# Reading a minibinder interface on BpoC

The binder covers a largely helical surface of the putative non-heme bromoperoxidase BpoC. Methionine and phenylalanine side chains form a hydrophobic patch there, bordered by polar and charged residues from the helices and nearby loops. The binder is an 88-residue helical miniprotein.

Target sequence: MNLNVPQFLSYSRDGLQLAYFDEGDPSGFPVLLIHGFASSASVNWVHPGWVKTLGDAGYRVIALDNRGHGASDKPHDADAYYPATMAADAIGLLDHLGISEAHVMGYSMGARVSAFVGMAHPERVRSLVFGGLGIGMVDGVGDWDPIADALRAPSLDVVTHERGRMFRAFADQTKSDRIALAACIETSRVLVTRQEAAKIDIPTLIAVGTKDDIAGSGEELAQLMPHAKAIDIPGRDHMLAVGDRVFKAAVLEFYRDLDA

Starting binder sequence: MKELARELIKFLDENFPDGEKLSPSELERLMRKVFRRLSDDDDDDDDLDDITDDDLNQFVYYIFSSFDSDDTITVKQILAILRFFRVL

Modelled complex:
């Protein structure tokens, strides 16, 4: 197994140092990648082969480690993790690199952040791709408060919620900052309203695995948006969909159609 | 794949101490062994019919990349990822 990790750089935003990489074709049109909760740019985009796929297609590939994750600073204040705040980090990266416009793709939590990028700065976004998040963007993805409680608990021994125990054990074993992750759960799940979704006038591709029981329907979300379409990723759950070949092919086709 | 994760958890719990270390190739071999036994025993499991060799390789890769390791990781670490995967 060969773990080729890009060289990470940093930029300053909101009093934080945030980590990113800038790979692929330096003269190619930029694609900004935003990873999901409890993940990283490497886990979400490098190891599943997205950086290689996009780079081989001639794109410039940029990804950040979101605040609270990876090599980025990890504030413990829950107010640090509103999706609009995290969206401003993504825009700050484009500003740092002198990029006026990019394709923006996010997975799960990263898809929600990407929607907030598109709402706040539509002039900076050529297109949106939402992976692993459909109507859950609007309706929510369930009650995650017990998971935040588990992450904050003084030890695994006092956690009785089964799903919370699994997230807590994960955080402990990966040496994640469990307090930052709990803070992120508390505020990063702000819903996009139906009225807000209807105003996203950016070409959007929504891709959800057919066995994904977190994301909600991609087609239902697409129907709320003026320029969105949804595809199914056959046979994939939330985790396996991330690097799926059907998903990659669909995104490349979507970009080719827009850039033609 | 959640069913494979469940059976692999059971196999590791029953046969390995938490501190034992496994390489990617050792985990791959164990996972393929468990997968074959599930495939042989289950006439109606369409989920197992959709799992490819690439899916198994990707899953080993996912487990090890969670720790940024090409070397070995402990059974305790592997179990934590498998249990986390099952509740996502």
């Amino acid at each position: 197994m060969n773990l080729n990790v890009p060289q990470f750089l940093s930029y300053s935003r909101d009093g934080l140092q945030l980590a990113y990489f800038d790979e692929g074709d330096p003269s190619g049109f930029p694609v900004l990648l935003i990873h999901g909760f409890a993940s990283s740019a490497s886990v979400n985009w490098v190891h599943p082969g997205w950086v290689k796929t996009l780079g081989d297609a001639g794109y410039r590939v940029i990804a950040l480690d979101n605040r609270g994750h990876g090599a980025s600073d990890k504030p413990h204040d829950a107010d640090a993790y509103y999706p609009a705040t995290m969206a401003a980090d993504a825009i700050g990266l484009l500003d740092h690199l002198g990029i006026s416009e990019a394709h923006v793709m996010g997975y799960s939590m990263g898809a929600r952040v990407s929607a907030f990028v598109g709402m706040a700065h539509p002039e900076r976004v050529r297109s949106l791709v939402f992976g692993g998040l459909g109507i859950g963007m609007v309706d929510g993805v369930g009650d995650w408060d017990p998971i935040a409680d588990a992450l904050r608990a003084p030890s695994l021994d006092v956690v009785t919620h089964e799903r919370g125990r699994m997230f807590r054990a994960f955080a402990d074993q990966t040496k994640s900052d469990r307090i930052a992750l709990a803070a992120c759960i508390e505020t990063s799940r702000v819903l996009v309203t139906r009225q807000e979704a209807a105003k996203i006038d950016i070409p959007t591709l929504i891709a959800v695995g057919t066995k994904d029981d977190i994301a909600g329907s991609g087609e239902e979300l697409a129907q709320l948006m003026p320029h969105a379409k949804a595809i199914d990723i056959p046979g994939r759950d939330h985790m396996l969909a991330v690097g799926d070949r059907v998903f990659k092919a669909a995104v490349l086709e979507f970009y080719r159609d827009l850039d033609a | 794949m959640k069913e494979l994760a469940r059976e692999l958890i059971k196999f590791l719990d029953e046969n390995f101490p938490d501190g034992e270390k496994l390489s990617p190739s050792e985990l791959e071999r164990l996972m393929r062994k468990v997968f074959r036994r599930l495939s042989d025993d289950d006439d109606d499991d369409d989920d197992l019919d959709d799992i490819t060799d690439d899916d198994l390789n990707q899953f080993v890769y996912y487990i090890f990349s969670s720790f940024d390791s090409d070397d070995t990781i402990t059974v305790k670490q592997i179990l934590a990822i498998l249990r986390f995967f099952r509740v996502l």

Every complex described here is a model, and every binding outcome is a prediction drawn from such models, not a measurement.

At the start, binder helix 5 and the C terminus lie across the patch, with Ile81, Phe84, Phe85, Val87 and Leu88 covering target Met166, Phe167, Phe170 and Met239. At the rim, binder Asp47 and Asp50 form salt bridges with target Lys211, and binder Asp55 pairs with target Arg236. Substitutions are always in the binder, and each variant is compared with its parent, the best design so far.

## The charged rim and the hydrophobic patch

With p.Asp47Gln, computed binding stays about the same. The aspartate in helix 3 loses its salt bridge to target Lys211, although the neutral glutamine still rests against that lysine. Elsewhere, binder Lys2 gains a salt bridge to target Asp213, while binder Phe64 and Leu88 each lose some packing. These shifts may cancel, or the original ion pair may contribute little. The parent is kept.

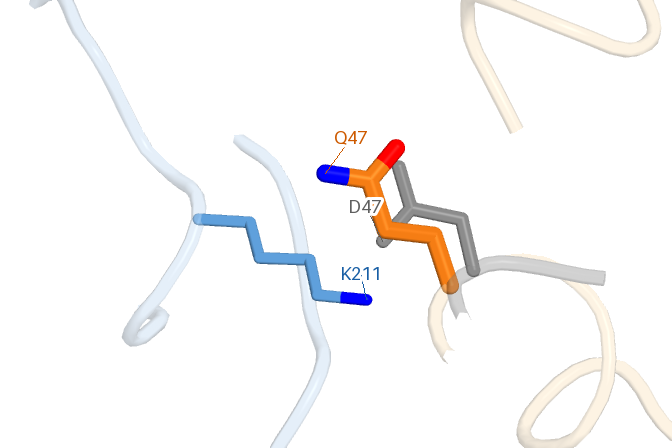
Close-up of p.Asp47Gln beside target Lys211, with the old side chain in gray, the new one in orange and the target in blue. In every panel, a dashed line is a polar contact in that particular model; some don't hold up in repeat predictions, and the text doesn't count them.

The pair p.Phe84Ile + p.Leu88Asp is predicted to impair binding severely. In the parent, Phe84 lies against target Phe167 and Phe170, and the terminal Leu88 against target Phe167 and Met239. The variant cannot be placed reliably on the target, so there are no new contacts to inspect. Removing an aromatic ring and bringing a carboxylate to a hydrophobic surface could both be costly, and neither substitution is retained.

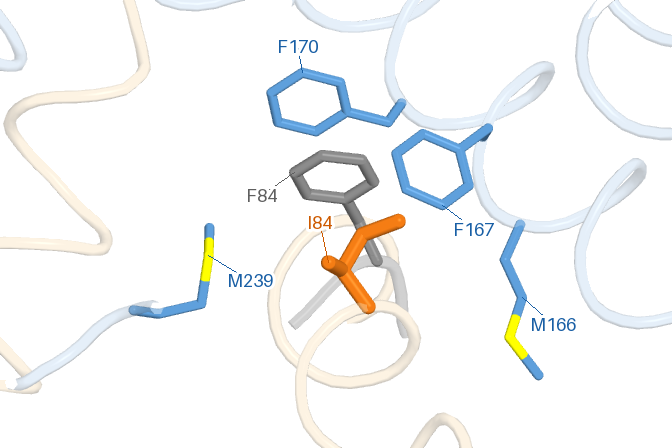
Close-up of p.Phe84Ile with target Met166, Phe167, Phe170 and Met239.

Predicted affinity is essentially unchanged by p.Asp47Glu. Glutamate preserves the negative charge, yet like glutamine it only leans on target Lys211 without forming the salt bridge. Two substitutions have now removed this ion pair at no evident cost, which suggests that it is dispensable. Asp47 stays.

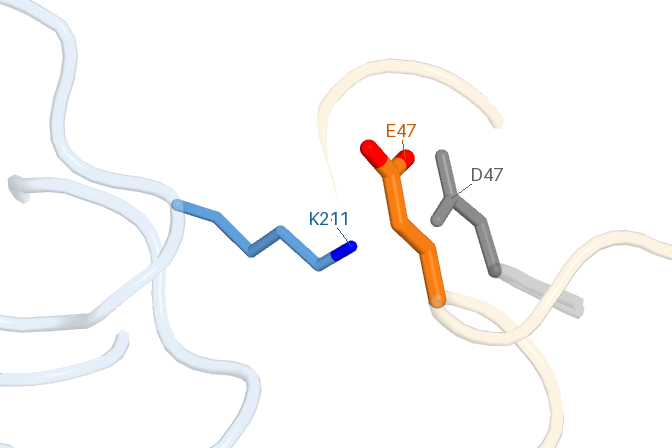
Close-up of p.Asp47Glu beside target Lys211.

Combining p.Asp50Glu + p.Ser66Thr also leaves computed binding about level. The longer acid at position 50 gives up its salt bridge to target Lys211 and merely grazes target Gly235 and Arg236. In helix 4, Ser66 only brushes target Thr174, and threonine adds an equally faint touch on target Val43. Binder Phe85 picks up packing against target Asp237, but the variant does not displace its parent.

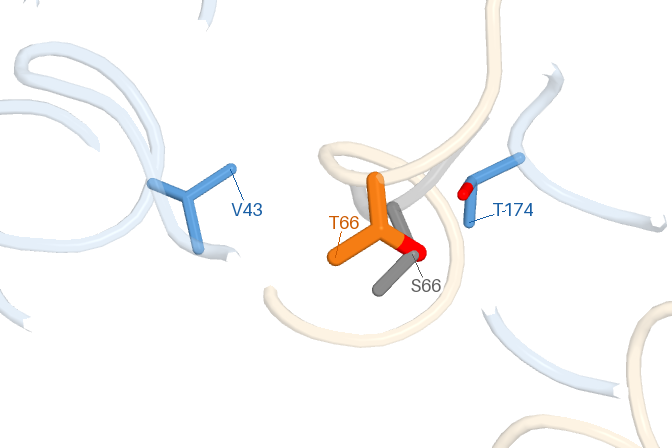
Close-up of p.Ser66Thr with target Val43 and Thr174.

## Around target Asp237

With p.Phe85Tyr, predicted affinity is much higher. The phenylalanine in helix 5 packs against target Met239. Tyrosine keeps that contact, packs against target Asp237 as well, and forms a hydrogen bond with it. The chemistry suits a boundary between hydrophobic and polar surface, since the ring can stay on the methionine while the hydroxyl reaches a polar partner. As the only substitution in this variant, Tyr85 earns the credit, and it enters the new parent.

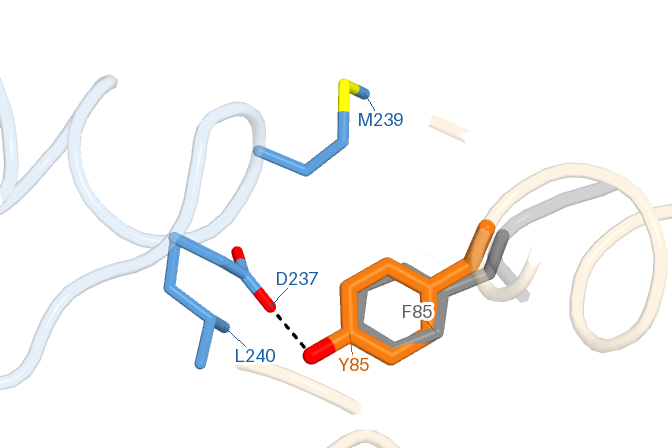
Close-up of p.Phe85Tyr with target Asp237, Met239 and Leu240.

Computed binding goes down with p.Lys2His + p.Asp50Leu. In helix 1, Lys2 hardly reaches target Asp237, whereas histidine forms a hydrogen bond to it. Asp50, which in this parent just skims target Gly235, becomes a leucine with no lasting target contact. The contacts alone do not explain the decline. Losing charges or exposing a leucine to solvent might outweigh the new hydrogen bond, and both substitutions are dropped.

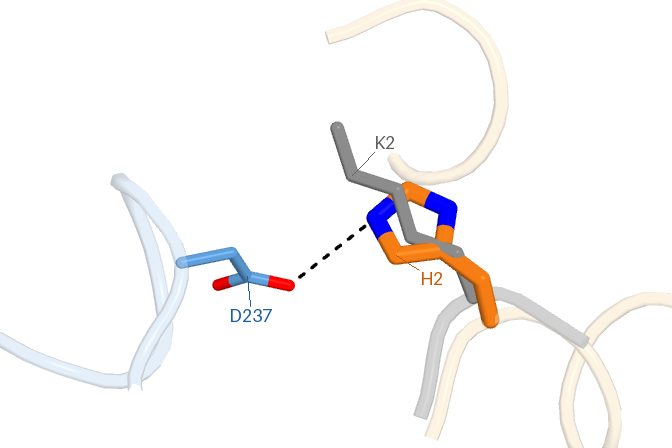
Close-up of p.Lys2His beside target Asp237.

## Binder helix 4 and the C-terminal end

The variant p.Tyr61Leu + p.Leu88Met is predicted to improve binding. Position 61 in helix 4 packs against target Met1 both before and after. Leu88 touches target Phe167, Ile214 and Met239 in the parent, and methionine keeps the contacts with Phe167 and Met239. Binder Tyr85 also gains packing on target Leu240. A flexible, unbranched methionine may settle more comfortably into the patch, but the contacts show no clear cause and the two effects cannot be separated. Both substitutions are carried forward.

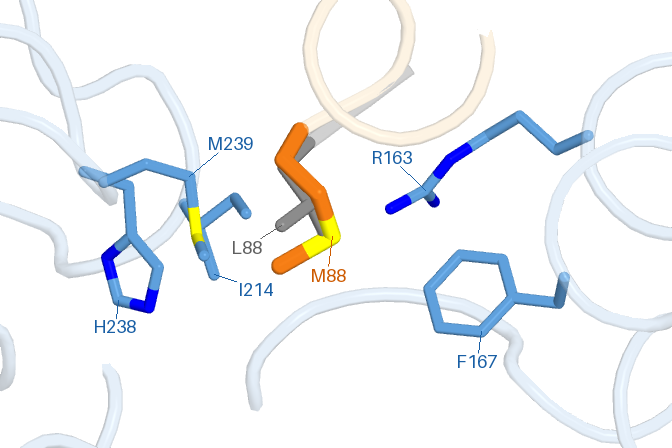
Close-up of p.Leu88Met with target Arg163, Phe167, Ile214, His238 and Met239.

For p.Ser66Asn + p.Asp70Lys, computed binding goes up. Where serine only brushes target Thr174, the larger asparagine packs against target Phe170, plausibly extending coverage of the patch while remaining polar. In the following loop, Asp70 has a marginal contact with target Asn2, and lysine has no steady partner. Asn66 offers the more visible explanation, though the charge reversal could also matter. This variant becomes the parent.

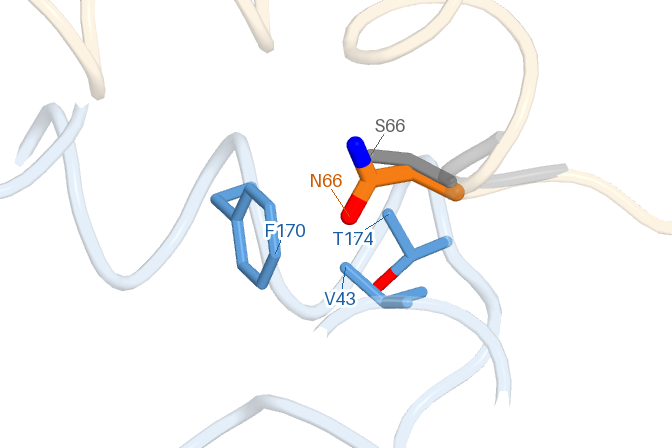
Close-up of p.Ser66Asn with target Val43, Phe170 and Thr174.

Predicted affinity is lower for p.Lys76Asn + p.Phe84Ile. In helix 5, Lys76 lies against target Gln173, which the shorter asparagine scarcely reaches. Ile84 still contacts target Phe167 and Phe170 and adds Met166, but a branched aliphatic group may fit them less well than a ring. Binder Met88 gains target Trp144, while binder Asn66 loses Phe170. The parent stands. Because Ile84 permits a bound model here, Asp88 is the likelier cause of the earlier collapse, although the parents differ.

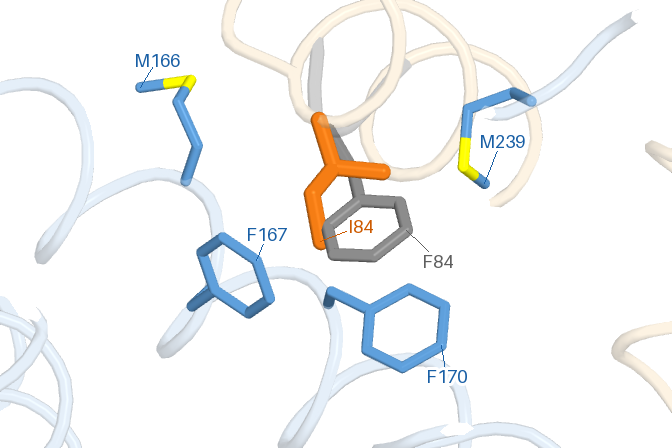
Close-up of p.Phe84Ile with target Met166, Phe167, Phe170 and Met239.

On its own, p.Met88Phe is predicted to impair binding. The ring retains target Phe167 and Met239, loses Ile214, which methionine touches in this parent, and reaches Trp144, Ile147 and Arg163. Binder Phe59, Tyr62 and Phe84 gain packing too, but Asn66 again loses target Phe170. A bulky, rigid ring may shift how the binder sits, so wider contact need not mean a better fit. Met88 remains.

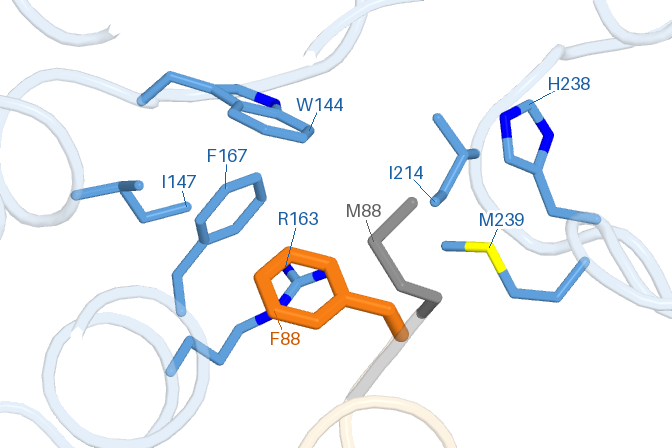
Close-up of p.Met88Phe with target Trp144, Ile147, Arg163, Phe167, Ile214, His238 and Met239.

## Target Arg236 and the periphery

With p.Asp55Asn + p.Asn66Ser, computed binding goes down. Neutralizing Asp55 in helix 4 reduces its salt bridge with target Arg236 to a glancing contact, and the restored Ser66 only skims target Val43, Phe170 and Thr174. New interactions, including binder Asp50 pairing with target Lys211 and binder Gln58 hydrogen bonding to Arg236, evidently do not compensate. Either substitution could be responsible, and neither is kept.

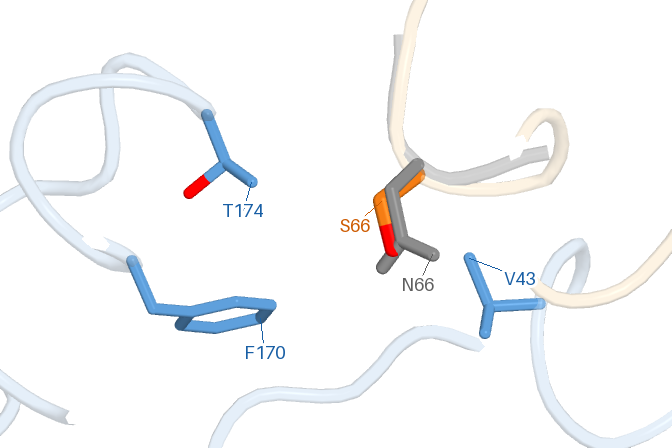
Close-up of p.Asn66Ser with target Val43, Phe170 and Thr174.

The combination p.Asp55Ala + p.Arg83Lys likewise has lower predicted affinity. Alanine cannot form the salt bridge to target Arg236, while lysine in helix 5 packs on target Met166 as arginine does. Binder Asp50 gains contacts with target Lys211, Gly235 and Arg236, without rescuing the result. Both variants lacking Asp55 fare worse, suggesting that its ion pair matters, though neither tests it alone. The parent is unchanged.

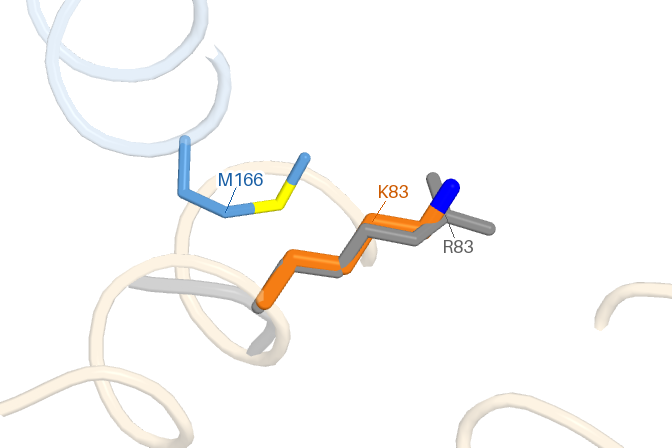
Close-up of p.Arg83Lys beside target Met166.

Computed binding holds roughly steady with p.Leu48Ile + p.Gln58Trp. Position 48 in helix 3 has no consistent target contact in either form. Gln58 in helix 4 lightly touches target His47 and Pro48, whereas tryptophan packs against target Met239 and Leu240. Other helix 4 residues gain contacts near the target's N terminus, but binder Tyr85 loses Leu240, so the indole may simply trade one contact for another. The pair is not adopted.

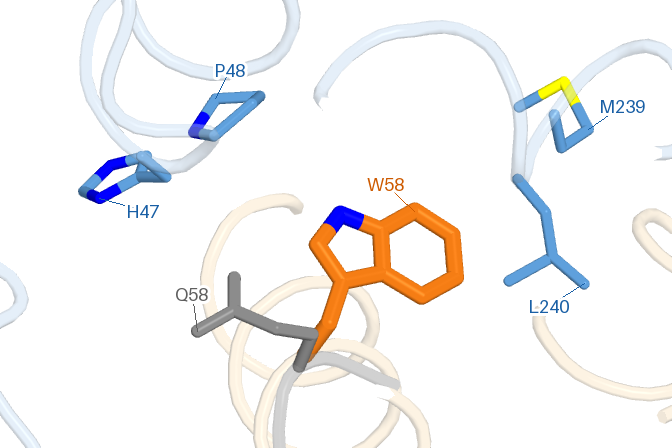
Close-up of p.Gln58Trp with target His47, Pro48, Met239 and Leu240.

The substitution p.Ile51Leu makes no appreciable difference to predicted affinity. Neither isomer at this loop position stays in touch with the target. Binder Tyr85 again loses its packing on target Leu240, hinting that this contact is secondary. Ile51 is retained.

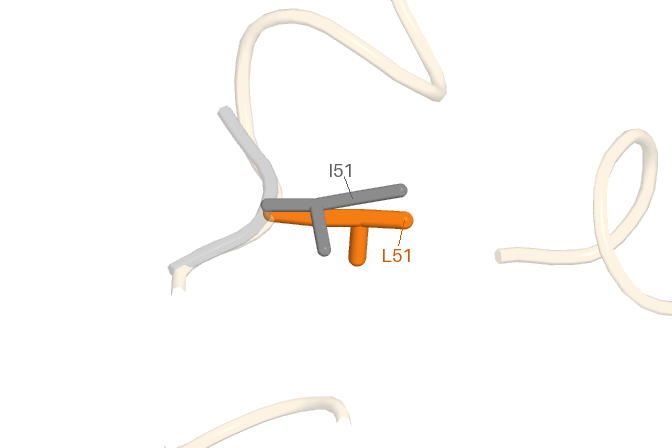
Close-up of p.Ile51Leu, with no target residue near enough to be drawn.

## What BpoC asks of a binder

The best design overall carries p.Tyr61Leu + p.Ser66Asn + p.Asp70Lys + p.Phe85Tyr + p.Leu88Met. Its predicted affinity is far higher than that of the starting binder, and its interface is modeled with confidence.

Final binder sequence: MKELARELIKFLDENFPDGEKLSPSELERLMRKVFRRLSDDDDDDDDLDDITDDDLNQFVLYIFSNFDSKDTITVKQILAILRFYRVM

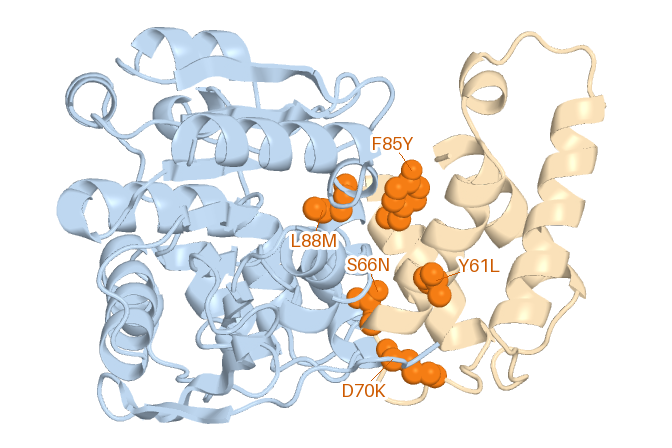
The whole final complex, with the target in pale blue, the binder in pale orange and the side chains that differ from the start as orange spheres.

The predictions favor hydrophobic coverage of target Met166, Phe167, Phe170 and Met239, supplied by binder Ile81, Phe84, Val87 and a flexible Met88. The clearest preference is for tyrosine at binder position 85, with its ring on target Met239 and a hydrogen bond to target Asp237.

Around that core, evidence from paired substitutions supports an acid at binder position 55 facing target Arg236, asparagine at 66 against target Phe170, and perhaps a long side chain at 76 along target Gln173. The salt bridges to target Lys211 appear optional, and conservative swaps at binder positions 48 and 51 offer little. The models argue against phenylalanine at binder position 88 and, less directly, against a negatively charged side chain there, replacing the ring at 84, or removing the charge at 55.